User: The target is a LexA family protein from Ralstonia syzygii, possibly a single domain of it, and the binder is a nanobody. How does the starting design sit?

Target: MNQKSLPLAGERSACPSFTDKQGQYLAFIWAYHLINGRAPAERDMQRFFGVTAPSVHHMVLNLERDGLLRRQAGIARSIELLVDHNCLPVLQPTQTVITSVLRY

Starting nanobody: QVQLVESGGGLVQPGGSLRLSCAASRSISGVFFVGWYRQAPGKERESVASHLRSGVIFYADSVKGRFTISRDNAKNTVYLQMNSLKPEDTAVYYCTTTDSRTGESSWGQGTQVTVSS

A model of the two together, with the target as the first chain:
Amino acid sequence: MNQKSLPLAGERSACPSFTDKQGQYLAFIWAYHLINGRAPAERDMQRFFGVTAPSVHHMVLNLERDGLLRRQAGIARSIELLVDHNCLPVLQPTQTVITSVLRY
Amino acid sequence: QVQLVESGGGLVQPGGSLRLSCAASRSISGVFFVGWYRQAPGKERESVASHLRSGVIFYADSVKGRFTISRDNAKNTVYLQMNSLKPEDTAVYYCTTTDSRTGESSWGQGTQVTVSS
Repeated sequence: MNQKSLPLAGERSACPSFTDKQGQYLAFIWAYHLINGRAPAERDMQRFFGVTAPSVHHMVLNLERDGLLRRQAGIARSIELLVDHNCLPVLQPTQTVITSVLRY
Repeated sequence: QVQLVESGGGLVQPGGSLRLSCAASRSISGVFFVGWYRQAPGKERESVASHLRSGVIFYADSVKGRFTISRDNAKNTVYLQMNSLKPEDTAVYYCTTTDSRTGESSWGQGTQVTVSS
């Protein structure tokens, strides 16, 4: 469970609501941008979450519909988050590759 | 705030290996990520590898499969194992930490890596 996908009581007025799954996508988009200086492509999200291209695209459209990001259709790496980074949950490992540093 | 000291750079021939170390002056277990960046003369600083607190790791495409980031929390040390080095890997390599809640970044002074025949 992601404890940060819904805001704490003292942060309700500053943070939108989103599902745990939406929160993980938002957290990935933020982390990727912070690290690489540009938005991820949908392919980067496919690799990280281990899901299909249609699944990523549907989630991106879902996030856009809910006002959590904006983008320019047909332009790669155009995603801009509309959620303050302090509202985002901790990005969790979702693949065995992500945890392989600590696996024996 | 946190002090970072890189070591392990040097001159190496193409195809060689180096292991960089980054010693932190205090615990880094609570930072958003630790990472390695590099800057070649006349170029912008670029991300090489990042290790998030949660265990998530990112690599630049240009180093994937050749470089491995790891951390030892007991020693407050981050490592970068660099294999199959190429002349284009020549740069000053910097260790960094960033706390997403405060936005503060700490950077080391860098260590030179030179790959030439």

Model: It rests on a largely hydrophobic patch. Numbering each chain sequentially, without an antibody scheme, CDR1 residue F32 lies against target A31 and L34, and F33 against L34 and I35, all helical positions. Framework S47 and CDR2 residue S50 also meet I35, whose backbone hydrogen-bonds to framework Y37. Further along CDR2, S54 hydrogen-bonds to the backbone of target L91, V56 contacts F48, L91 and P93, and F58 covers F28 and I35.

All structures and binding outcomes here are computational estimates, and none has been measured.

User: What does L52→I in CDR2 do?

Model: It ranks about level with the start. Leucine only grazes target A31, I35 and L91, and isoleucine grazes A31 and L91. The pose shifts and binder F58 reaches L91, with no net benefit.

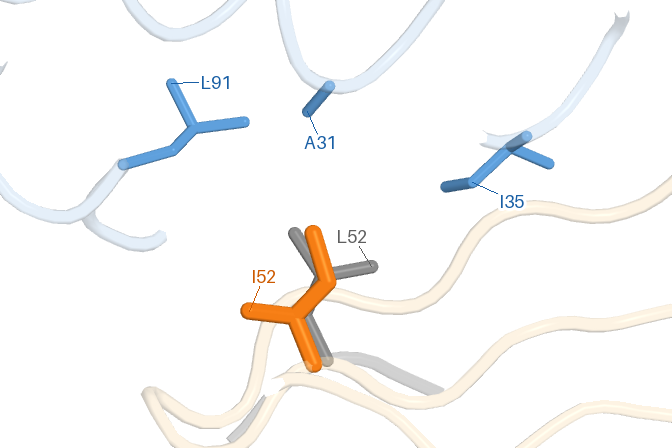
L52→I near target A31, I35 and L91, with the old side chain gray, the new one orange and target residues blue. In every panel, a dashed line is a polar contact in that particular model; some don't hold up in repeat predictions, and the text doesn't count them.

User: And S50→E, also in CDR2?

Model: Predicted affinity is far lower. Serine sits against target I35, whereas the glutamate variant has no reliable pose. A longer, charged side chain probably fits poorly beside that hydrophobic residue.

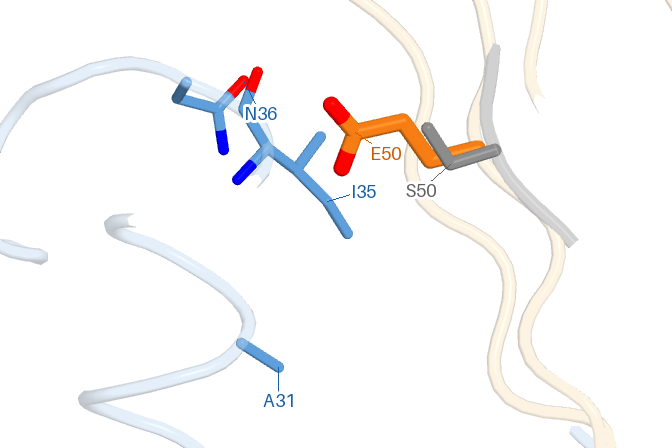
S50→E laid onto the earlier pose, with target A31, I35 and N36.

User: What about R53→P in the same loop?

Model: The ranking hardly moves. Arginine brushes target V90, and proline makes no lasting contact. In a shifted pose, binder F33 gains A31, T98 gains L34 and the R101 backbone bonds to H85, while F32 loses L34. The starting design remains the running best.

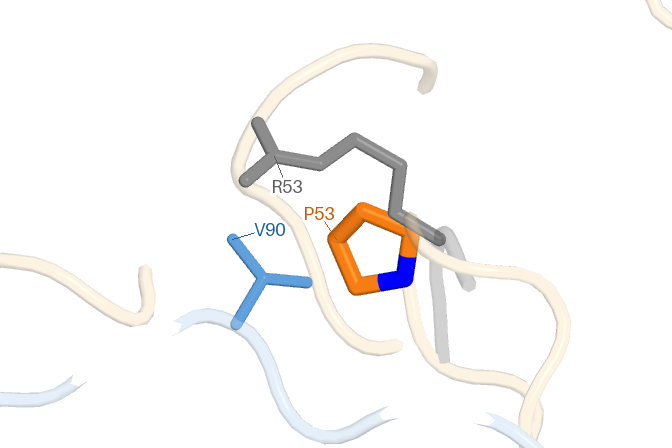
R53→P with target V90.

User: How does R101→D in CDR3 fare?

Model: Predicted affinity is essentially unchanged. Arginine just reaches target N86, and aspartate has no stable contact, so the charge here seems to matter little. A new contact between binder T68 and target Y104 brings no advantage.

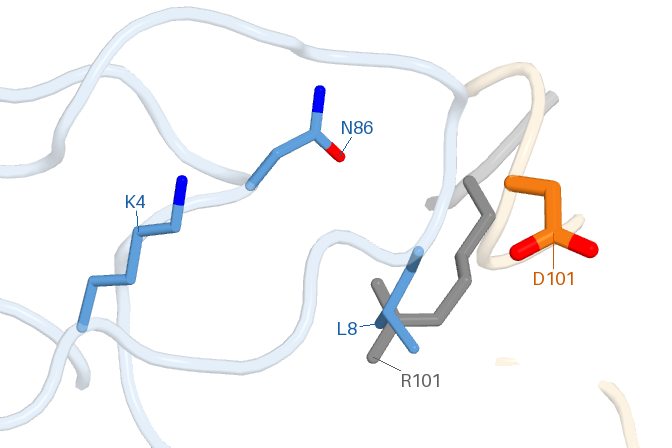
R101→D with target K4, L8 and N86.

User: What happens with F33→E in CDR1?

Model: The swap is computed to be strongly unfavorable. Phenylalanine covers target L34 and I35, and with glutamate no trustworthy pose emerges. The likely cost is replacing hydrophobic packing with a charge that prefers water.

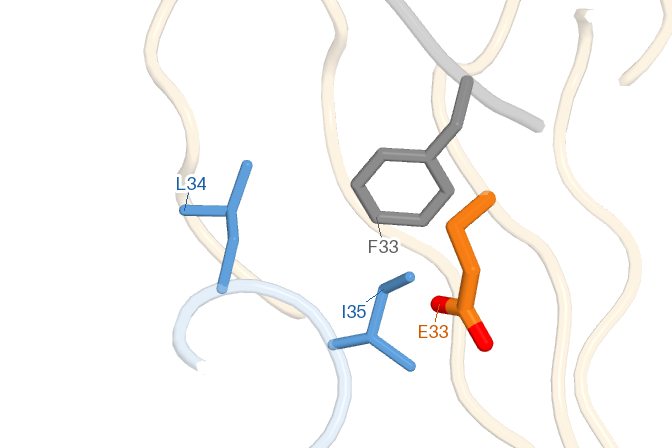
F33→E with target L34 and I35.

User: And F33→L?

Model: This ranks far higher and becomes the running best. Leucine keeps the contacts with target L34 and I35. In CDR3, T98 now meets L34, and the R101 backbone hydrogen-bonds to target H85 and N86. A smaller side chain that is still hydrophobic may let CDR3 settle closer.

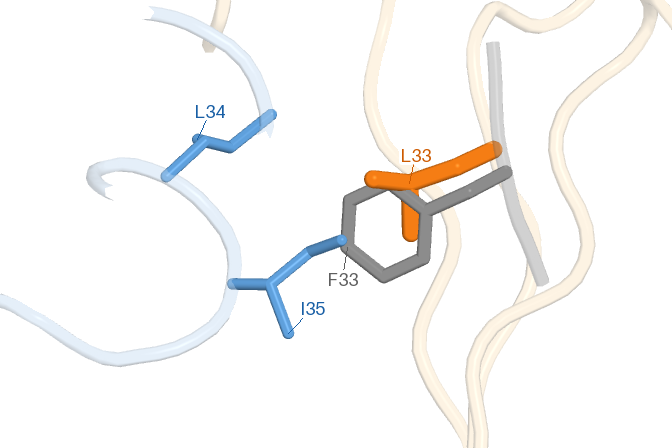
F33→L with target L34 and I35.

User: With L33 in place, what does G103→A in CDR3 do?

Model: The design is predicted to bind more tightly, so this swap is carried forward too. Glycine only skims target W30, L34 and H85, while alanine rests against W30. Its methyl group plausibly fills a small gap beside the ring, and it may also steady the loop.

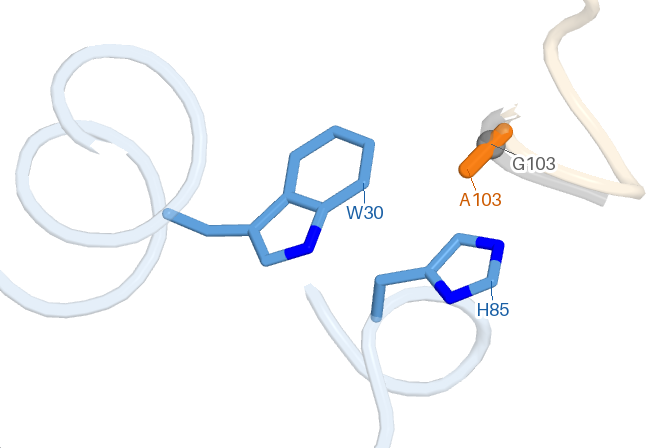
G103→A with target W30 and H85.

User: What does the next round give for S50→G?

Model: It ranks far worse than the running best. Serine's contact with target I35 gives way to an uncertain pose. Taken with glutamate, this suggests a snug site that needs a small side chain, although glycine's flexibility could also unsettle the nanobody.

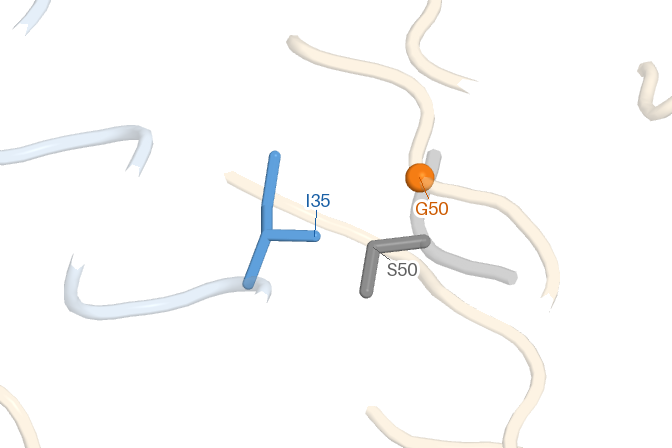
S50→G with target I35.

User: How about A103→Y?

Model: It ranks on a par with alanine, which stays. Tyrosine keeps target W30 and adds H85, but the pose moves. Binder F58 gains target Y32 and loses F48, while binder L52 loses L91 and T98 loses L34. The gains and losses appear to cancel.

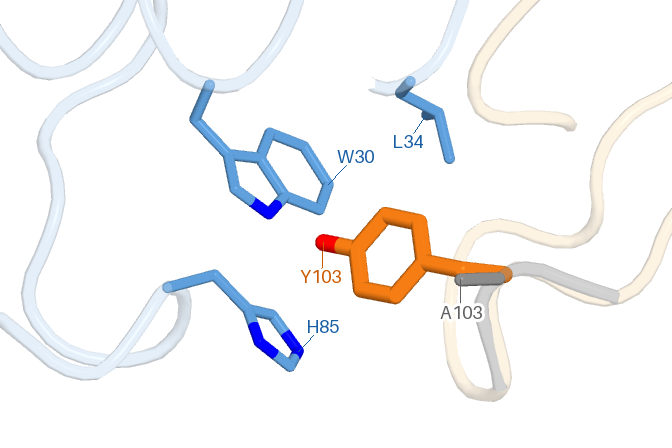
A103→Y with the old binder laid onto the new pose, showing target W30, L34 and H85.

User: And S100→T in CDR3?

Model: The swap is computed to be neutral. Serine and threonine alike lie at the fringe of target H85 and N86, so the extra methyl seems to have little to press against.

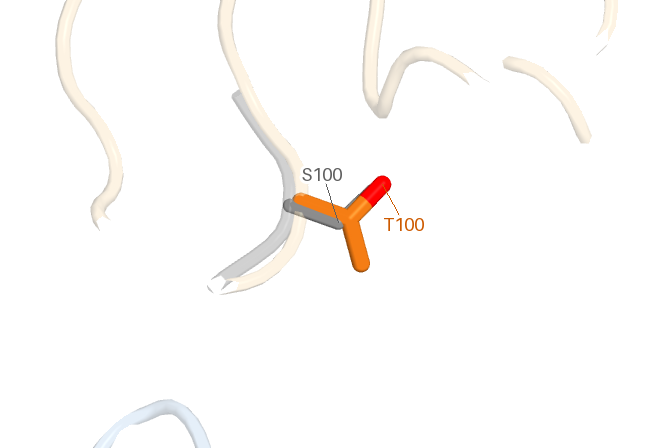
S100→T, with no target residue close enough to draw.

User: What comes of F32→S in CDR1?

Model: Predicted affinity is lower. In the running best, phenylalanine spans target W30, A31 and L34, whereas serine only grazes L34. A short polar side chain probably leaves that helix face uncovered.

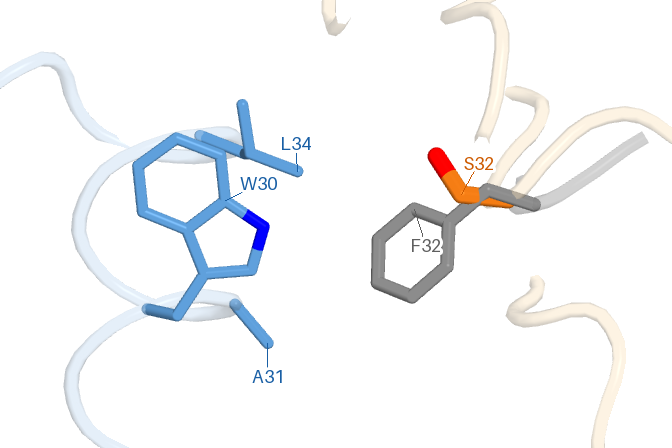
F32→S with target W30, A31 and L34.

User: What about T98→I in CDR3?

Model: That variant is predicted to bind more weakly. Both side chains contact target L34, but the binder's R101 backbone loses its hydrogen bond to N86. Isoleucine's extra bulk may nudge the loop out of position.

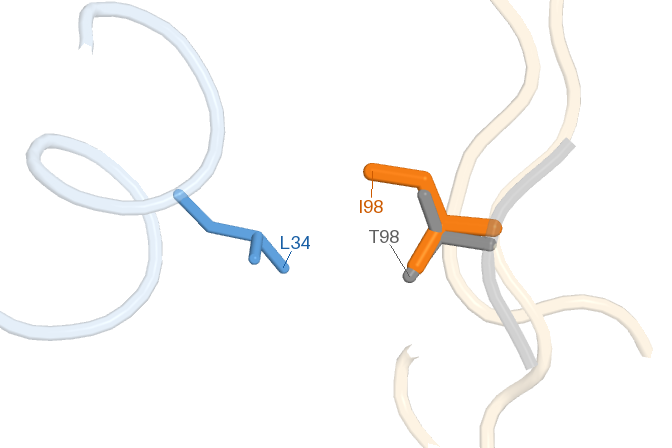
T98→I with target L34.

User: And F32→Y?

Model: It ranks better and becomes the running best, alongside L33 and A103. Tyrosine keeps phenylalanine's contacts with target W30 and L34 but drops A31. Together with the serine result, this suggests that a ring suits the site, though the contacts don't explain why tyrosine comes out ahead.

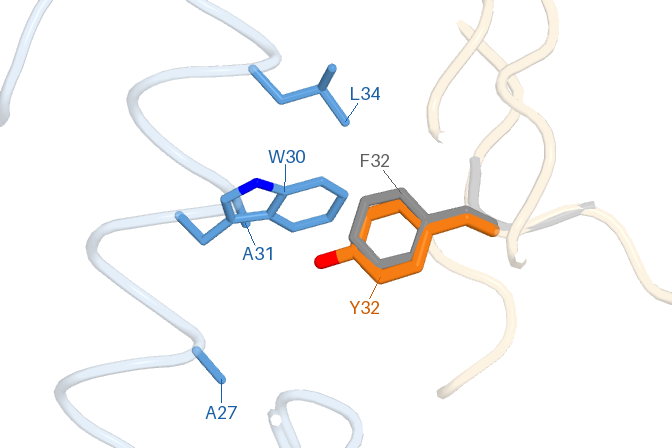
F32→Y with target A27, W30, A31 and L34.

User: How does R53→Q in CDR2 compare?

Model: Predicted affinity stays about the same. Arginine's glancing contact with target V90 disappears, and glutamine finds no regular partner. As with proline, the position seems to contribute little.

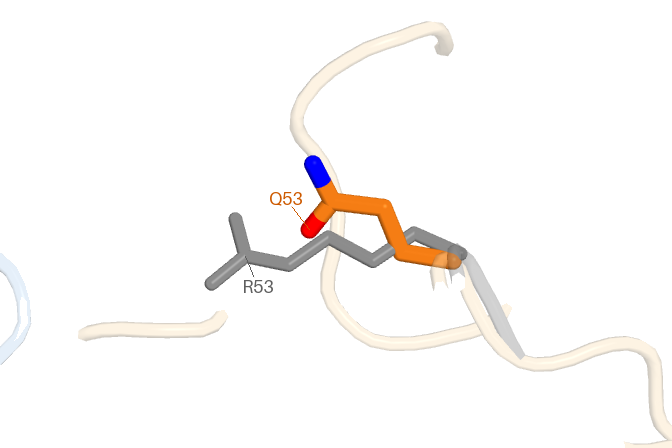
R53→Q with the old binder laid onto the new pose and no target residue close enough to draw.

User: What does R101→M in CDR3 do?

Model: It ranks no higher or lower to speak of. Methionine keeps arginine's hydrogen bonds to target H85 and N86. They come from the binder's backbone, which probably explains the tolerance.

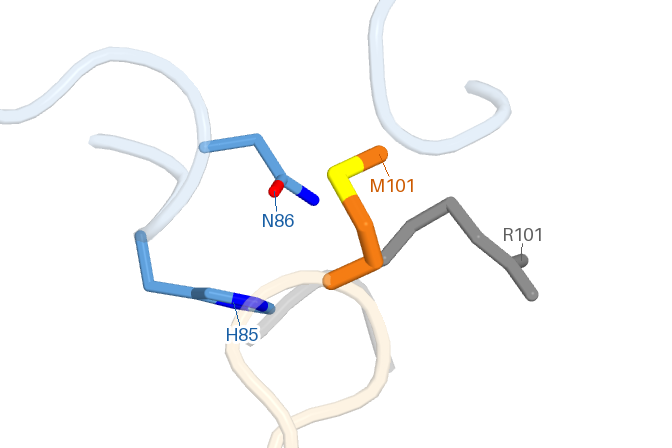
R101→M with target H85 and N86.

User: And G30→N in CDR1?

Model: This is computed to make little difference. Neither glycine nor asparagine holds a contact with the target, so the position appears to lie outside the interface.

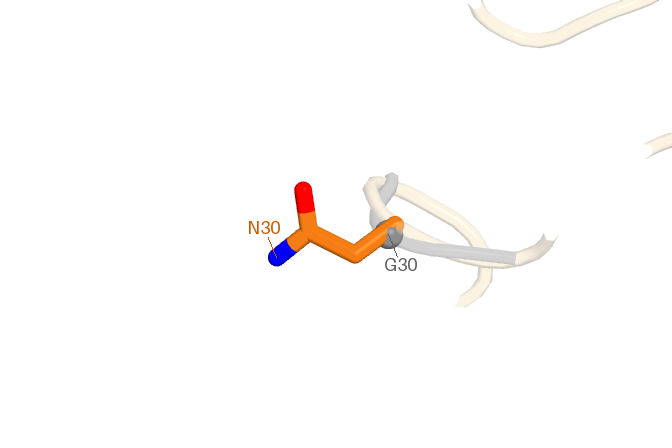
G30→N, with no target residue close enough to draw.

User: What about S54→K in CDR2?

Model: It ties roughly with the running best and is not kept. Serine's hydrogen bond to the target L91 backbone is replaced by light contact along the loop from V90 to P93, and binder L52 comes off L91. That bond therefore looks dispensable, at least with lysine here.

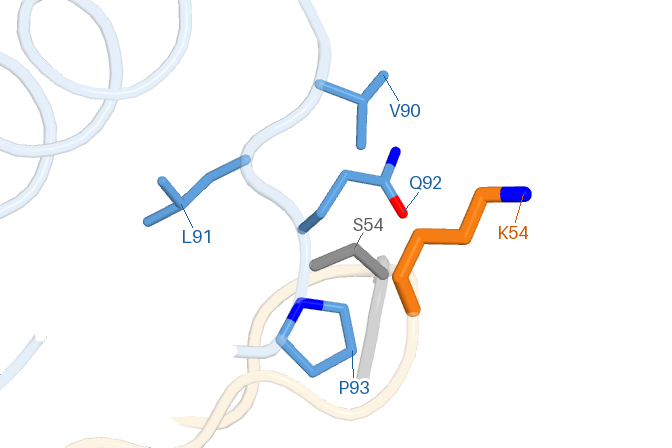
S54→K with target V90, L91, Q92 and P93.

User: Which design is best overall?

Model: The one combining F32→Y, F33→L and G103→A. It ranks far higher than the start, and its interface is predicted with confidence.

Final nanobody: QVQLVESGGGLVQPGGSLRLSCAASRSISGVYLVGWYRQAPGKERESVASHLRSGVIFYADSVKGRFTISRDNAKNTVYLQMNSLKPEDTAVYYCTTTDSRTAESSWGQGTQVTVSS

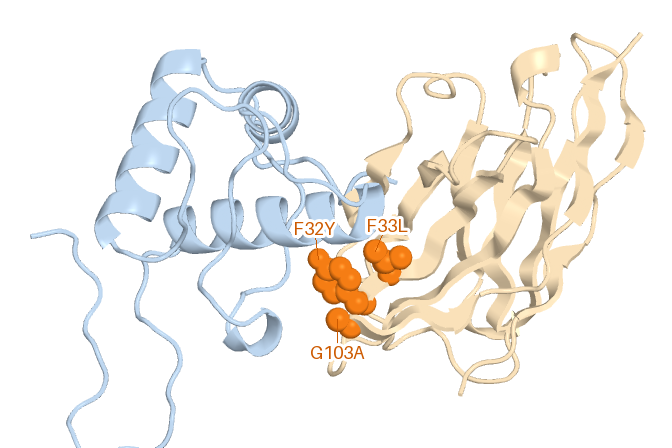
The final complex, with the target pale blue, the binder pale orange and side chains that differ from the start as orange spheres.

User: What does this target want from a binder?

Model: The predictions favor well-fitted cover of the target helix bearing W30, L34 and I35. On the binder, that means an aromatic ring at 32, with tyrosine ahead of phenylalanine, and a hydrophobic side chain at 33, with leucine well ahead of phenylalanine. They also favor serine at 50 against I35, threonine at 98 against L34, and a side chain at 103 that reaches W30, where alanine is enough.

Around this core, binder V56 and F58 cover a patch including target F48 and L91, Y37 bonds to the I35 backbone, S47 meets I35, and D61 forms a salt bridge with target R47. None of these binder positions is swapped, so their preferences are unknown. Binder 101 contributes through its backbone, and positions 30, 52, 53, 54, 100 and 101 tolerate the swaps tried without gaining.

The predictions argue most strongly against glutamate at 33 or 50 and glycine at 50, and also against serine at 32 and isoleucine at 98. Close fit appears to count for more than added bulk.